The starting design was a 78-residue helical minibinder, set against a MORN motif-containing protein from Archaea.

Target sequence: MAEDTTLARYMGKLQQINMPNGDTYAGEIEYDNFNGQGIYTFASGAKYEGQFRDGMFNGNGVYTCSSGDRYVGQFVNNMFEGVGIYIKVTGEKYEGQFRENMYHGKGTITYPNGEKDEADFKFGKAQGIGYHTFPDGDRVEVEFIDGKFKY

Starting binder: DEEEEEFLRQVRQLNVFMQAALATAAFEYRIDLAFNASNEEDEEEAKEKYQEEVEEIEEEFGEFLKELYEDYLESREQ

Backbone model:
């Protein structure tokens, strides 16, 4: 008998798609593509849950890396874009603006020990005048150069 | 004819999903560069991982296309 080569499996109003490379999609399909609410599971174990447009992550969503890092926020065409929160498995957290997957614009990094960096970010790194908060709560104005400051 | 039209529709759908898989692989690569690469060695490792993923995607989707075509030919004989 011929093998079943159908990619889509109907599950009520939602579809389940098992791709040849091991990726899967469970969610809304329109115009033969991912459109609306869905869950994309990577073969690696990473996962995106949120809004899709024309096959891409677009709108609000949650991405969980295979490492366990997590992004919660806005996406535009498979990129972190706009307001979001990136949480590393170490406990380090960035809250603020993103552009093309990078910290960009106003943001705050909170470290596991309670320290904080408040700054404008460019291409993933704090730049210019901002603030560093030490573990004891002492908050000082500092100048960031490529994510680092001298104290 | 209806069988050929259905086969071409399936090929088009397969290509759309292949493009989605390639785009999400590129997304993972960009995440590796942005968050997991701290030096040139890390960047090269991420690039190699990405290239291998793209090759796997192309291979797996290509094998699926061959199976789809074989099913089409079989259906025409019946």
């Amino acid at each position: 008998m011929a093998e079943d080569t159908t990619l889509a499996r109907y599950m009520g109003k939602l579809q389940q798609i098992n791709m040849p490379n091991g990726d899967t999609y469970a969610g809304e399909i329109e115009y033969d593509n991912f459109n609306g609410q869905g869950i994309y599971t990577f073969a690696s174990g990473a996962k995106y849950e949120g809004q899709f447009r024309d096959g891409m992550f677009n709108g609000n969503g949650v991405y969980t890396c295979s490492s366990g890092d997590r992004y919660v926020g806005q996406f535009v065409n498979n990129m972190f874009e706009g307001v979001g929160i990136y949480i590393k498995v170490t406990g380090e957290k960035y809250e603020g603006q993103f552009r093309e997957n990078m910290y960009h614009g106003k943001g705050t990094i909170t470290y596991p020990n309670g320290e904080k960096d408040e700054a404008d970010f460019k291409f993933g790194k704090a730049q210019g005048i901002g603030y560093h908060t030490f573990p004891d709560g002492d908050r000082v104005e500092v100048e960031f150069i490529d994510g680092k400051f001298k104290y | 004819d209806e069988e050929e039209e259905e086969f071409l529709r399936q090929v088009r759908q397969l290509n759309v999903f292949m493009q989605a898989a390639l785009a999400t692989a590129a997304f993972e690569y960009r995440i590796d560069l942005a968050f997991n690469a701290s030096n040139e060695e890390d960047e090269e490792e991420a690039k190699e991982k990405y290239q291998e993923e793209v090759e796997e995607i192309e291979e797996e989707f290509g094998e699926f296309l061959k199976e789809l075509y074989e099913d089409y030919l079989e259906s025409r004989e019946q």

The binder's first helix lay across the target's strands and loops, with F17, T24, F27, I31 and F35 meeting a largely aromatic surface. Its second helix placed I57, E60, F61 and F64 around the target's M19, P20 and N21. All structures and effects on binding described here were computed, not measured. Swap positions always refer to the binder.

## Step 1: positions 20 and 34

With A to N at position 20 and A to T at position 34, the predicted interaction benefited. The new amide at 20 kept alanine's contact with target F34 and added a hydrogen bond to target N33. The threonine settled against target M102, and binder Q13 gained a hydrogen bond to the backbone of target D32. Either swap could have helped, and both were carried forward.

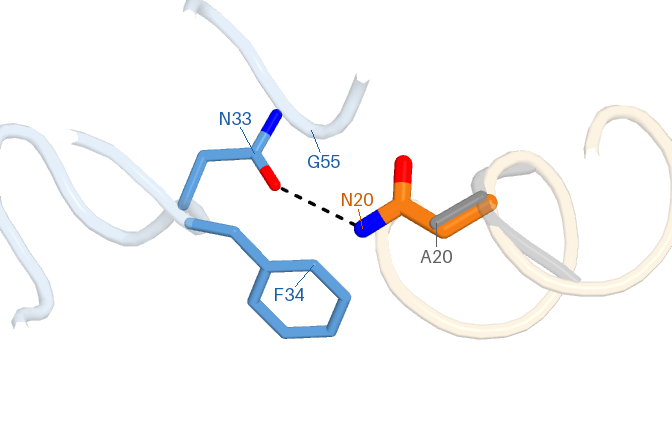
A to N at position 20 near target N33, F34 and G55, with the old side chain gray, the new one orange and target residues blue. These views use one predicted model apiece and draw its polar contacts as dashes; the text follows the consensus of the predictions, so the two can differ.

## Step 2: positions 28, 57 and 64

Swapping E to V at position 28, I to E at position 57 and F to Q at position 64 weakened the modelled interaction. Valine still met target F42 but could not hydrogen-bond to target S44. Glutamate at 57 bonded to target N21, yet brought a negative charge near target D23, a possible cost. Glutamine at 64 still touched target P20. The swaps were dropped.

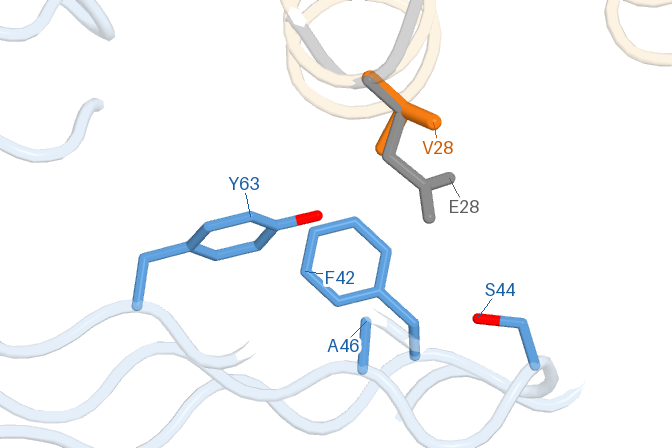
E to V at position 28, with target F42, S44, A46 and Y63.

## Step 3: positions 28 and 60

Given E to M at position 28 and E to N at position 60, the complex was predicted to be about as stable as before. Methionine stayed against target F42 without the bond to target S44, suggesting that bond was dispensable. Asparagine preserved the contacts with target P20 and N21. Neither swap was kept.

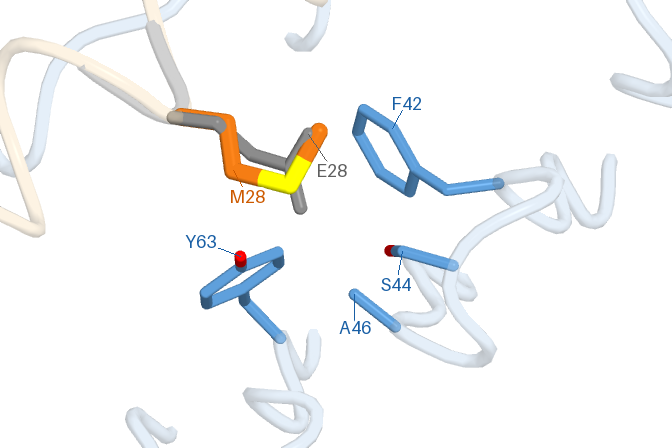
E to M at position 28, beside target F42, S44, A46 and Y63.

## Step 4: positions 13, 20 and 27

Together, Q to K at position 13, N to H at position 20 and F to M at position 27 made predicted binding far worse. Lysine lost the backbone bond to target D32, while histidine retained the bond to target N33. Methionine reached all the phenylalanine's partners and target F75 too, but a flexible chain may fit among aromatics less well than a flat ring. The set was discarded.

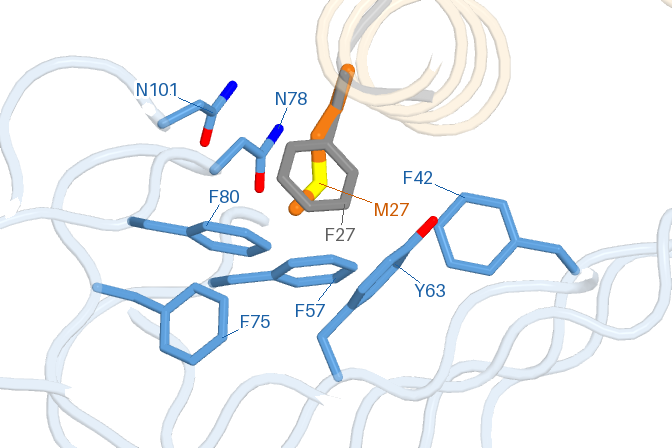
F to M at position 27, among target F57, Y63, F75, N78 and F80.

## Step 5: positions 24 and 37

Once T to L at position 24 and A to G at position 37 were introduced, the modelled interaction strengthened greatly. Leucine gave up threonine's hydrogen bond to target Y40 but still nestled against target Y40, F42 and F57. A larger nonpolar side chain plausibly suited those rings better. Position 37, in a loop, had no lasting target contact either way, though its effect was not tested separately. This became the best design so far, even as binder T34 slipped away from target M102.

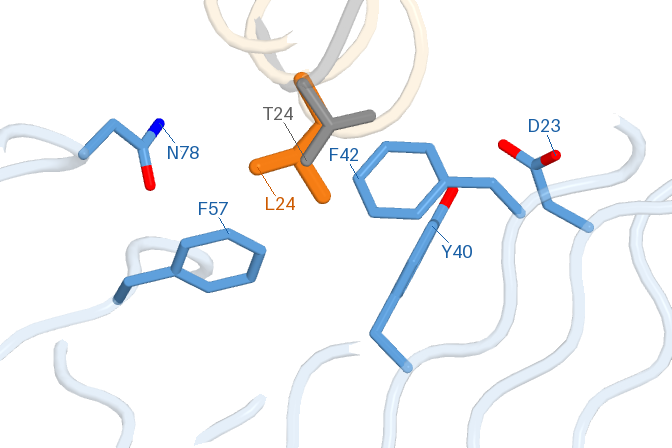
T to L at position 24, with target Y40, F42 and F57.

## Step 6: positions 14 and 35

The predicted interaction suffered badly with L to M at position 14 and F to S at position 35. Methionine gained contact with target P20. However, phenylalanine had rested on target F80, Y86 and Y103, and the small, polar serine only grazed Y86, probably leaving that patch uncovered. Binder Q13 also lost its backbone bond. Both swaps were dropped.

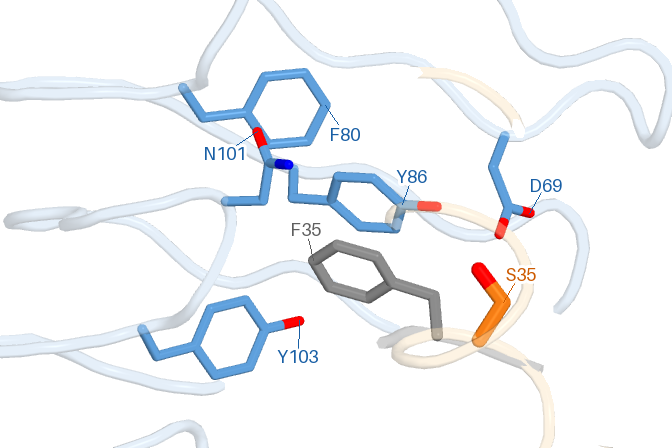
F to S at position 35, near target F80, Y86 and Y103.

## Step 7: positions 17 and 28

The pair F to P at position 17 and E to Q at position 28 sharply weakened the computed interaction. Phenylalanine had touched target L7, I17, M19 and F34; proline reached only M19, and it also tends to disrupt helices. Glutamine shifted the hydrogen bond at 28 from target S44 to Y63, and binder Q13's bond disappeared. Position 17 seemed the likelier cause, and neither swap stayed.

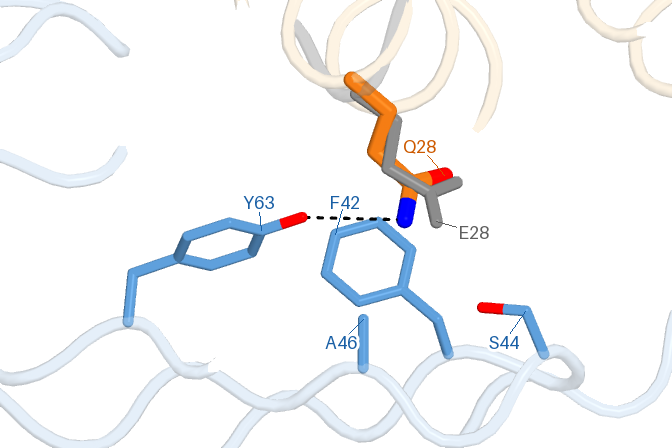
E to Q at position 28, with target F42, S44, A46 and Y63.

## Step 8: positions 61 and 68

With F to L at position 61 and L to I at position 68, the complex was expected to be less stable. Leucine made none of the ring's contacts with target M19, P20 and N21, perhaps for lack of reach. Position 68 lost only a glancing touch on target T5, and binder Q13's bond went again. The pair was set aside.

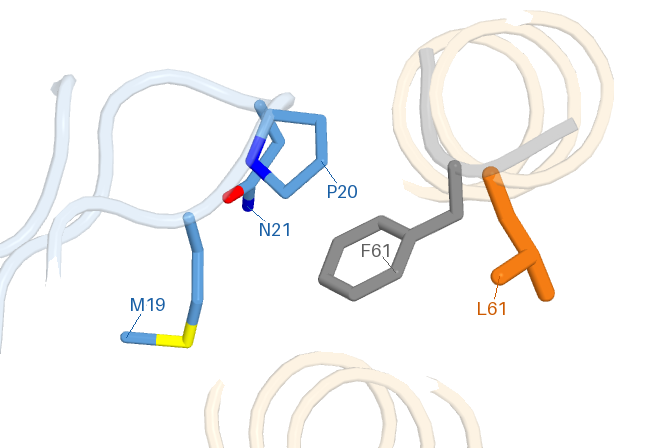
F to L at position 61, facing target M19, P20 and N21.

## Step 9: positions 34 and 60

Swapping T to L at position 34 and E to L at position 60 left predicted binding about the same. Leucine at 34 made fuller contact with target N101 and M102, while leucine at 60 kept target P20 and N21. Binder Q13's bond vanished here too, so its loss alone was unlikely to explain the earlier declines. The swaps were not adopted.

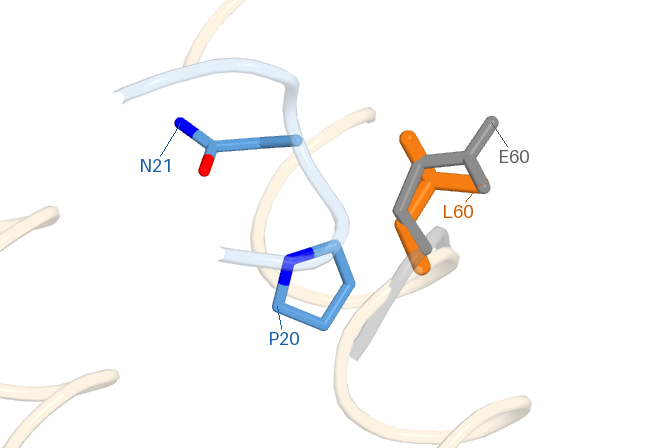
E to L at position 60, beside target P20 and N21.

## Step 10: positions 17 and 23

After F to E at position 17 and A to M at position 23, the modelled interaction weakened greatly. Glutamate kept only target M19 and put a charge where a ring had met nonpolar side chains, probably a poor exchange. Methionine at 23 found target M56, while binder Q13's bond was lost. Both swaps were discarded.

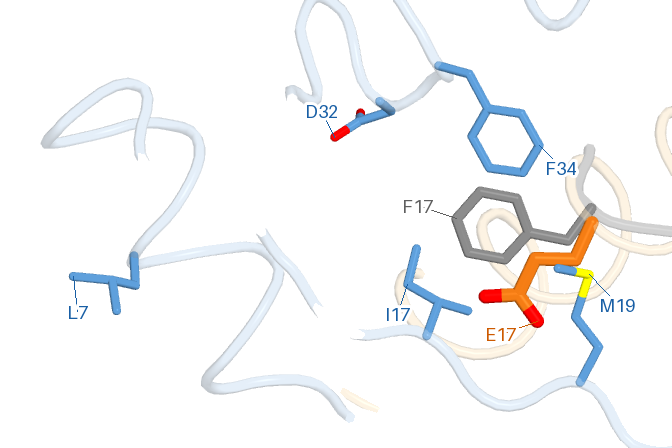
F to E at position 17, with target L7, I17, M19 and F34.

## Step 11: positions 24 and 28

The predicted interaction suffered heavily under L to R at position 24 and E to L at position 28. Arginine kept leucine's partners, added target F34 and bonded to the backbone of target G55. Leucine at 28 traded the bond to target S44 for contact with target Y63. The added contacts may not have repaid the cost of burying a charge among rings. Neither swap was kept.

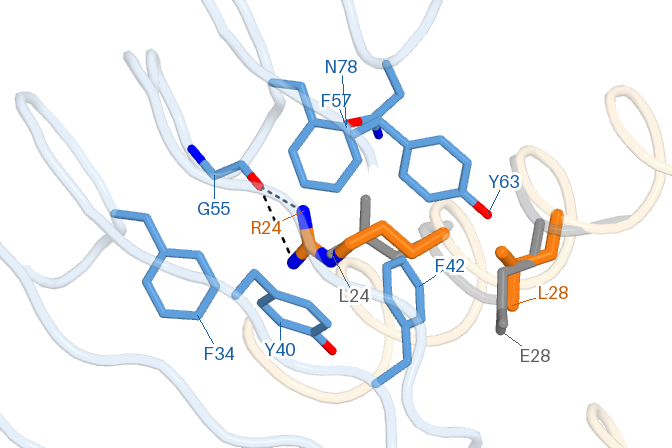
L to R at position 24 and E to L at position 28, with target Y40, F42, G55, F57 and Y63.

## Step 12: positions 21, 24 and 27

Combining A to M at position 21, L to Y at position 24 and F to T at position 27 greatly weakened the computed interaction. Methionine and tyrosine both touched more of the target, but threonine lost target F57, Y63 and F80, keeping only N78. Binder Q13, N20 and E28 also lost contacts, hinting that the bulkier tyrosine or the missing ring had unsettled the helix. The set was dropped.

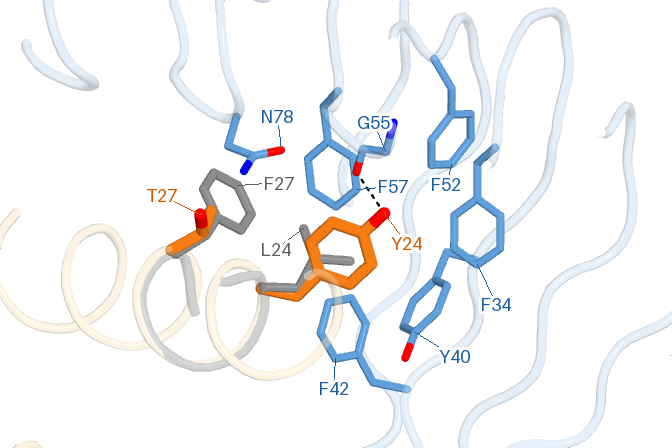
L to Y at position 24 and F to T at position 27, among target Y40, F42, G55, F57 and N78.

## Step 13: positions 40, 56 and 65

With E to P at position 40, E to T at position 56 and L to Y at position 65, the complex was predicted to be more stable. Positions 40 and 65 had no persistent target contact before or after, and 56 only brushed target N21 in both forms. The contacts did not explain the gain. All three swaps entered the best design so far.

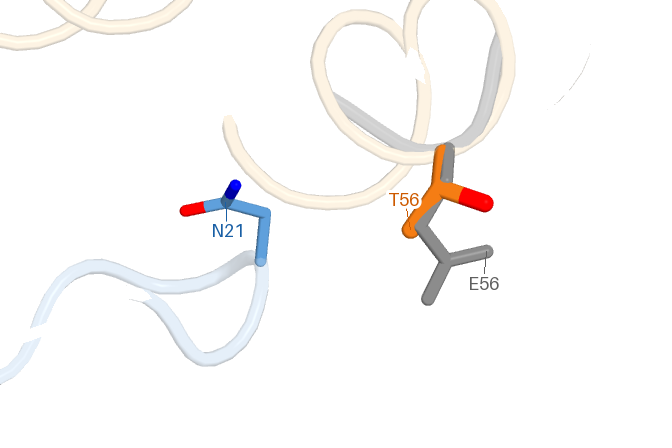
E to T at position 56, near target N21.

## Step 14: positions 17, 27 and 61

The swaps F to M at position 17, F to R at position 27 and F to Y at position 61 made predicted binding far worse. Methionine lost target I17, arginine lost target F80, and tyrosine lost target M19. New hydrogen bonds, from the arginine to the backbone of target N78 and from binder E28 to target Y63, apparently could not replace that nonpolar contact. None was retained.

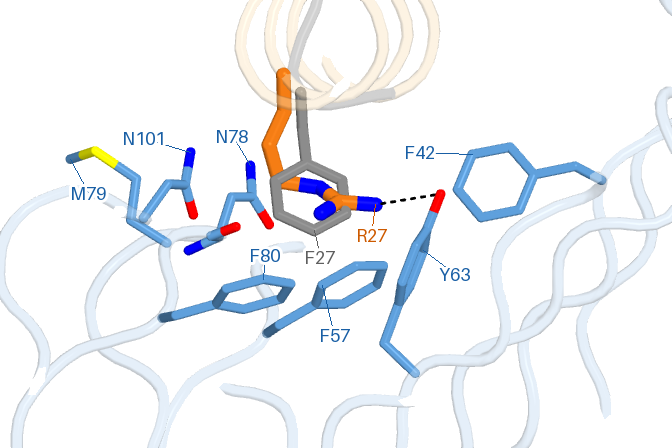
F to R at position 27, with target F57, Y63, N78 and F80.

## Step 15: positions 9, 36 and 60

Once R to H at position 9, N to Q at position 36 and E to G at position 60 were in place, the modelled interaction persisted largely unaltered. Histidine hydrogen-bonded to target D32, glutamine to target S67, D69 and Y86, and binder K49 to target S66. Glycine nearly lost touch with the target, and binder F61 left target N21. Gains and losses may have cancelled, and the swaps were not kept.

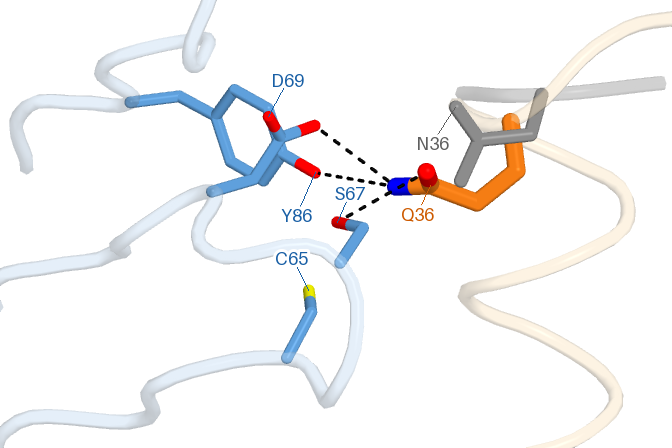
N to Q at position 36, with target S67, D69 and Y86.

## Step 16: positions 6 and 36

The predicted interaction was essentially unaffected by E to D at position 6 and N to Q at position 36. Position 6 stayed clear of the target. The longer glutamine bonded to target S67, which asparagine had only skimmed, but such a bond may merely replace one with water. Neither swap was adopted.

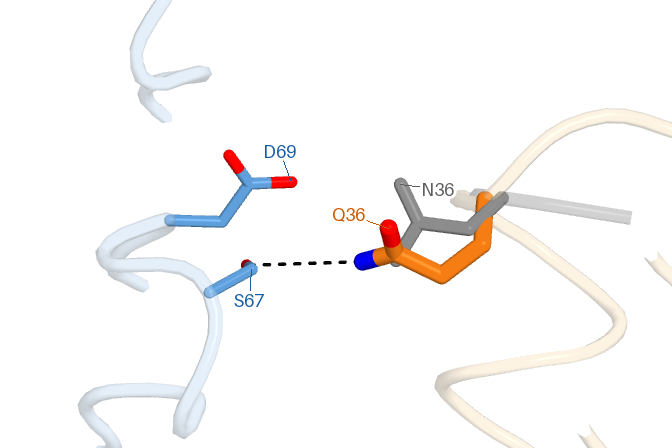
N to Q at position 36, beside target S67 and D69.

## Step 17: positions 9, 18 and 53

Taken together, R to H at position 9, M to E at position 18 and E to A at position 53 left the computed interaction much as it was. Histidine again bonded to target D32, and position 18 remained out of contact. Alanine removed a negative charge near target D23, suggesting that this repulsion had cost little. These swaps were also left out.

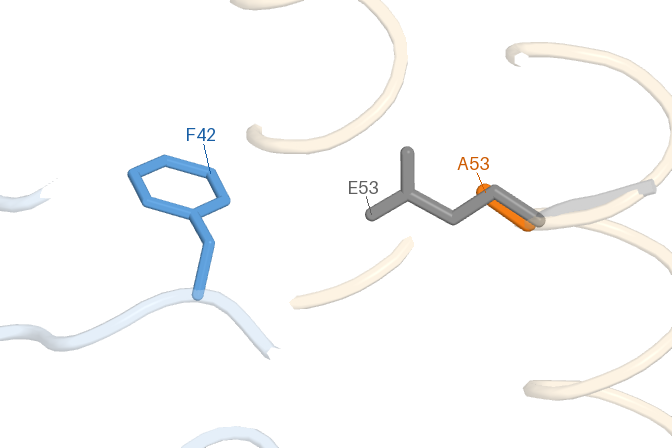
E to A at position 53, shown with target F42.

## What the target wants

The best design overall came from step 13 and combined the swaps of steps 1, 5 and 13. It was predicted to bind far better than the start, with a confidently modelled interface.

Final binder: DEEEEEFLRQVRQLNVFMQNALALAAFEYRIDLTFNGSNPEDEEEAKEKYQEEVETIEEEFGEFYKELYEDYLESREQ

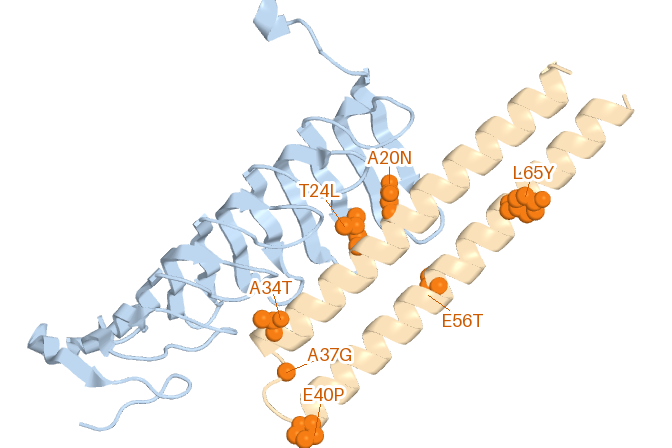
The final complex, with the target pale blue, the binder pale orange and side chains differing from the start as orange spheres.

Because swaps came in groups, preferences at single positions remain inferences. The predictions favor a nonpolar stripe along the binder's first helix: phenylalanine at 17 against target I17 and F34, leucine at 24 against target Y40, F42 and F57, phenylalanine at 27 against target F57, Y63 and F80, and phenylalanine at 35 against target F80, Y86 and Y103. Binder I31 lies within this stripe but was never varied. They also favor asparagine at 20, bonding to target N33, and phenylalanine at 61, covering target M19, P20 and N21.

Position 60 appears tolerant, and extra hydrogen bonds from 9 or 36 brought no predicted gain. The predictions argue against replacing those phenylalanines, putting arginine or tyrosine at 24, and perhaps placing an acid at 57 near target D23. Above all, they favor keeping the target's aromatic surface covered with well-fitting nonpolar side chains over simply adding contacts.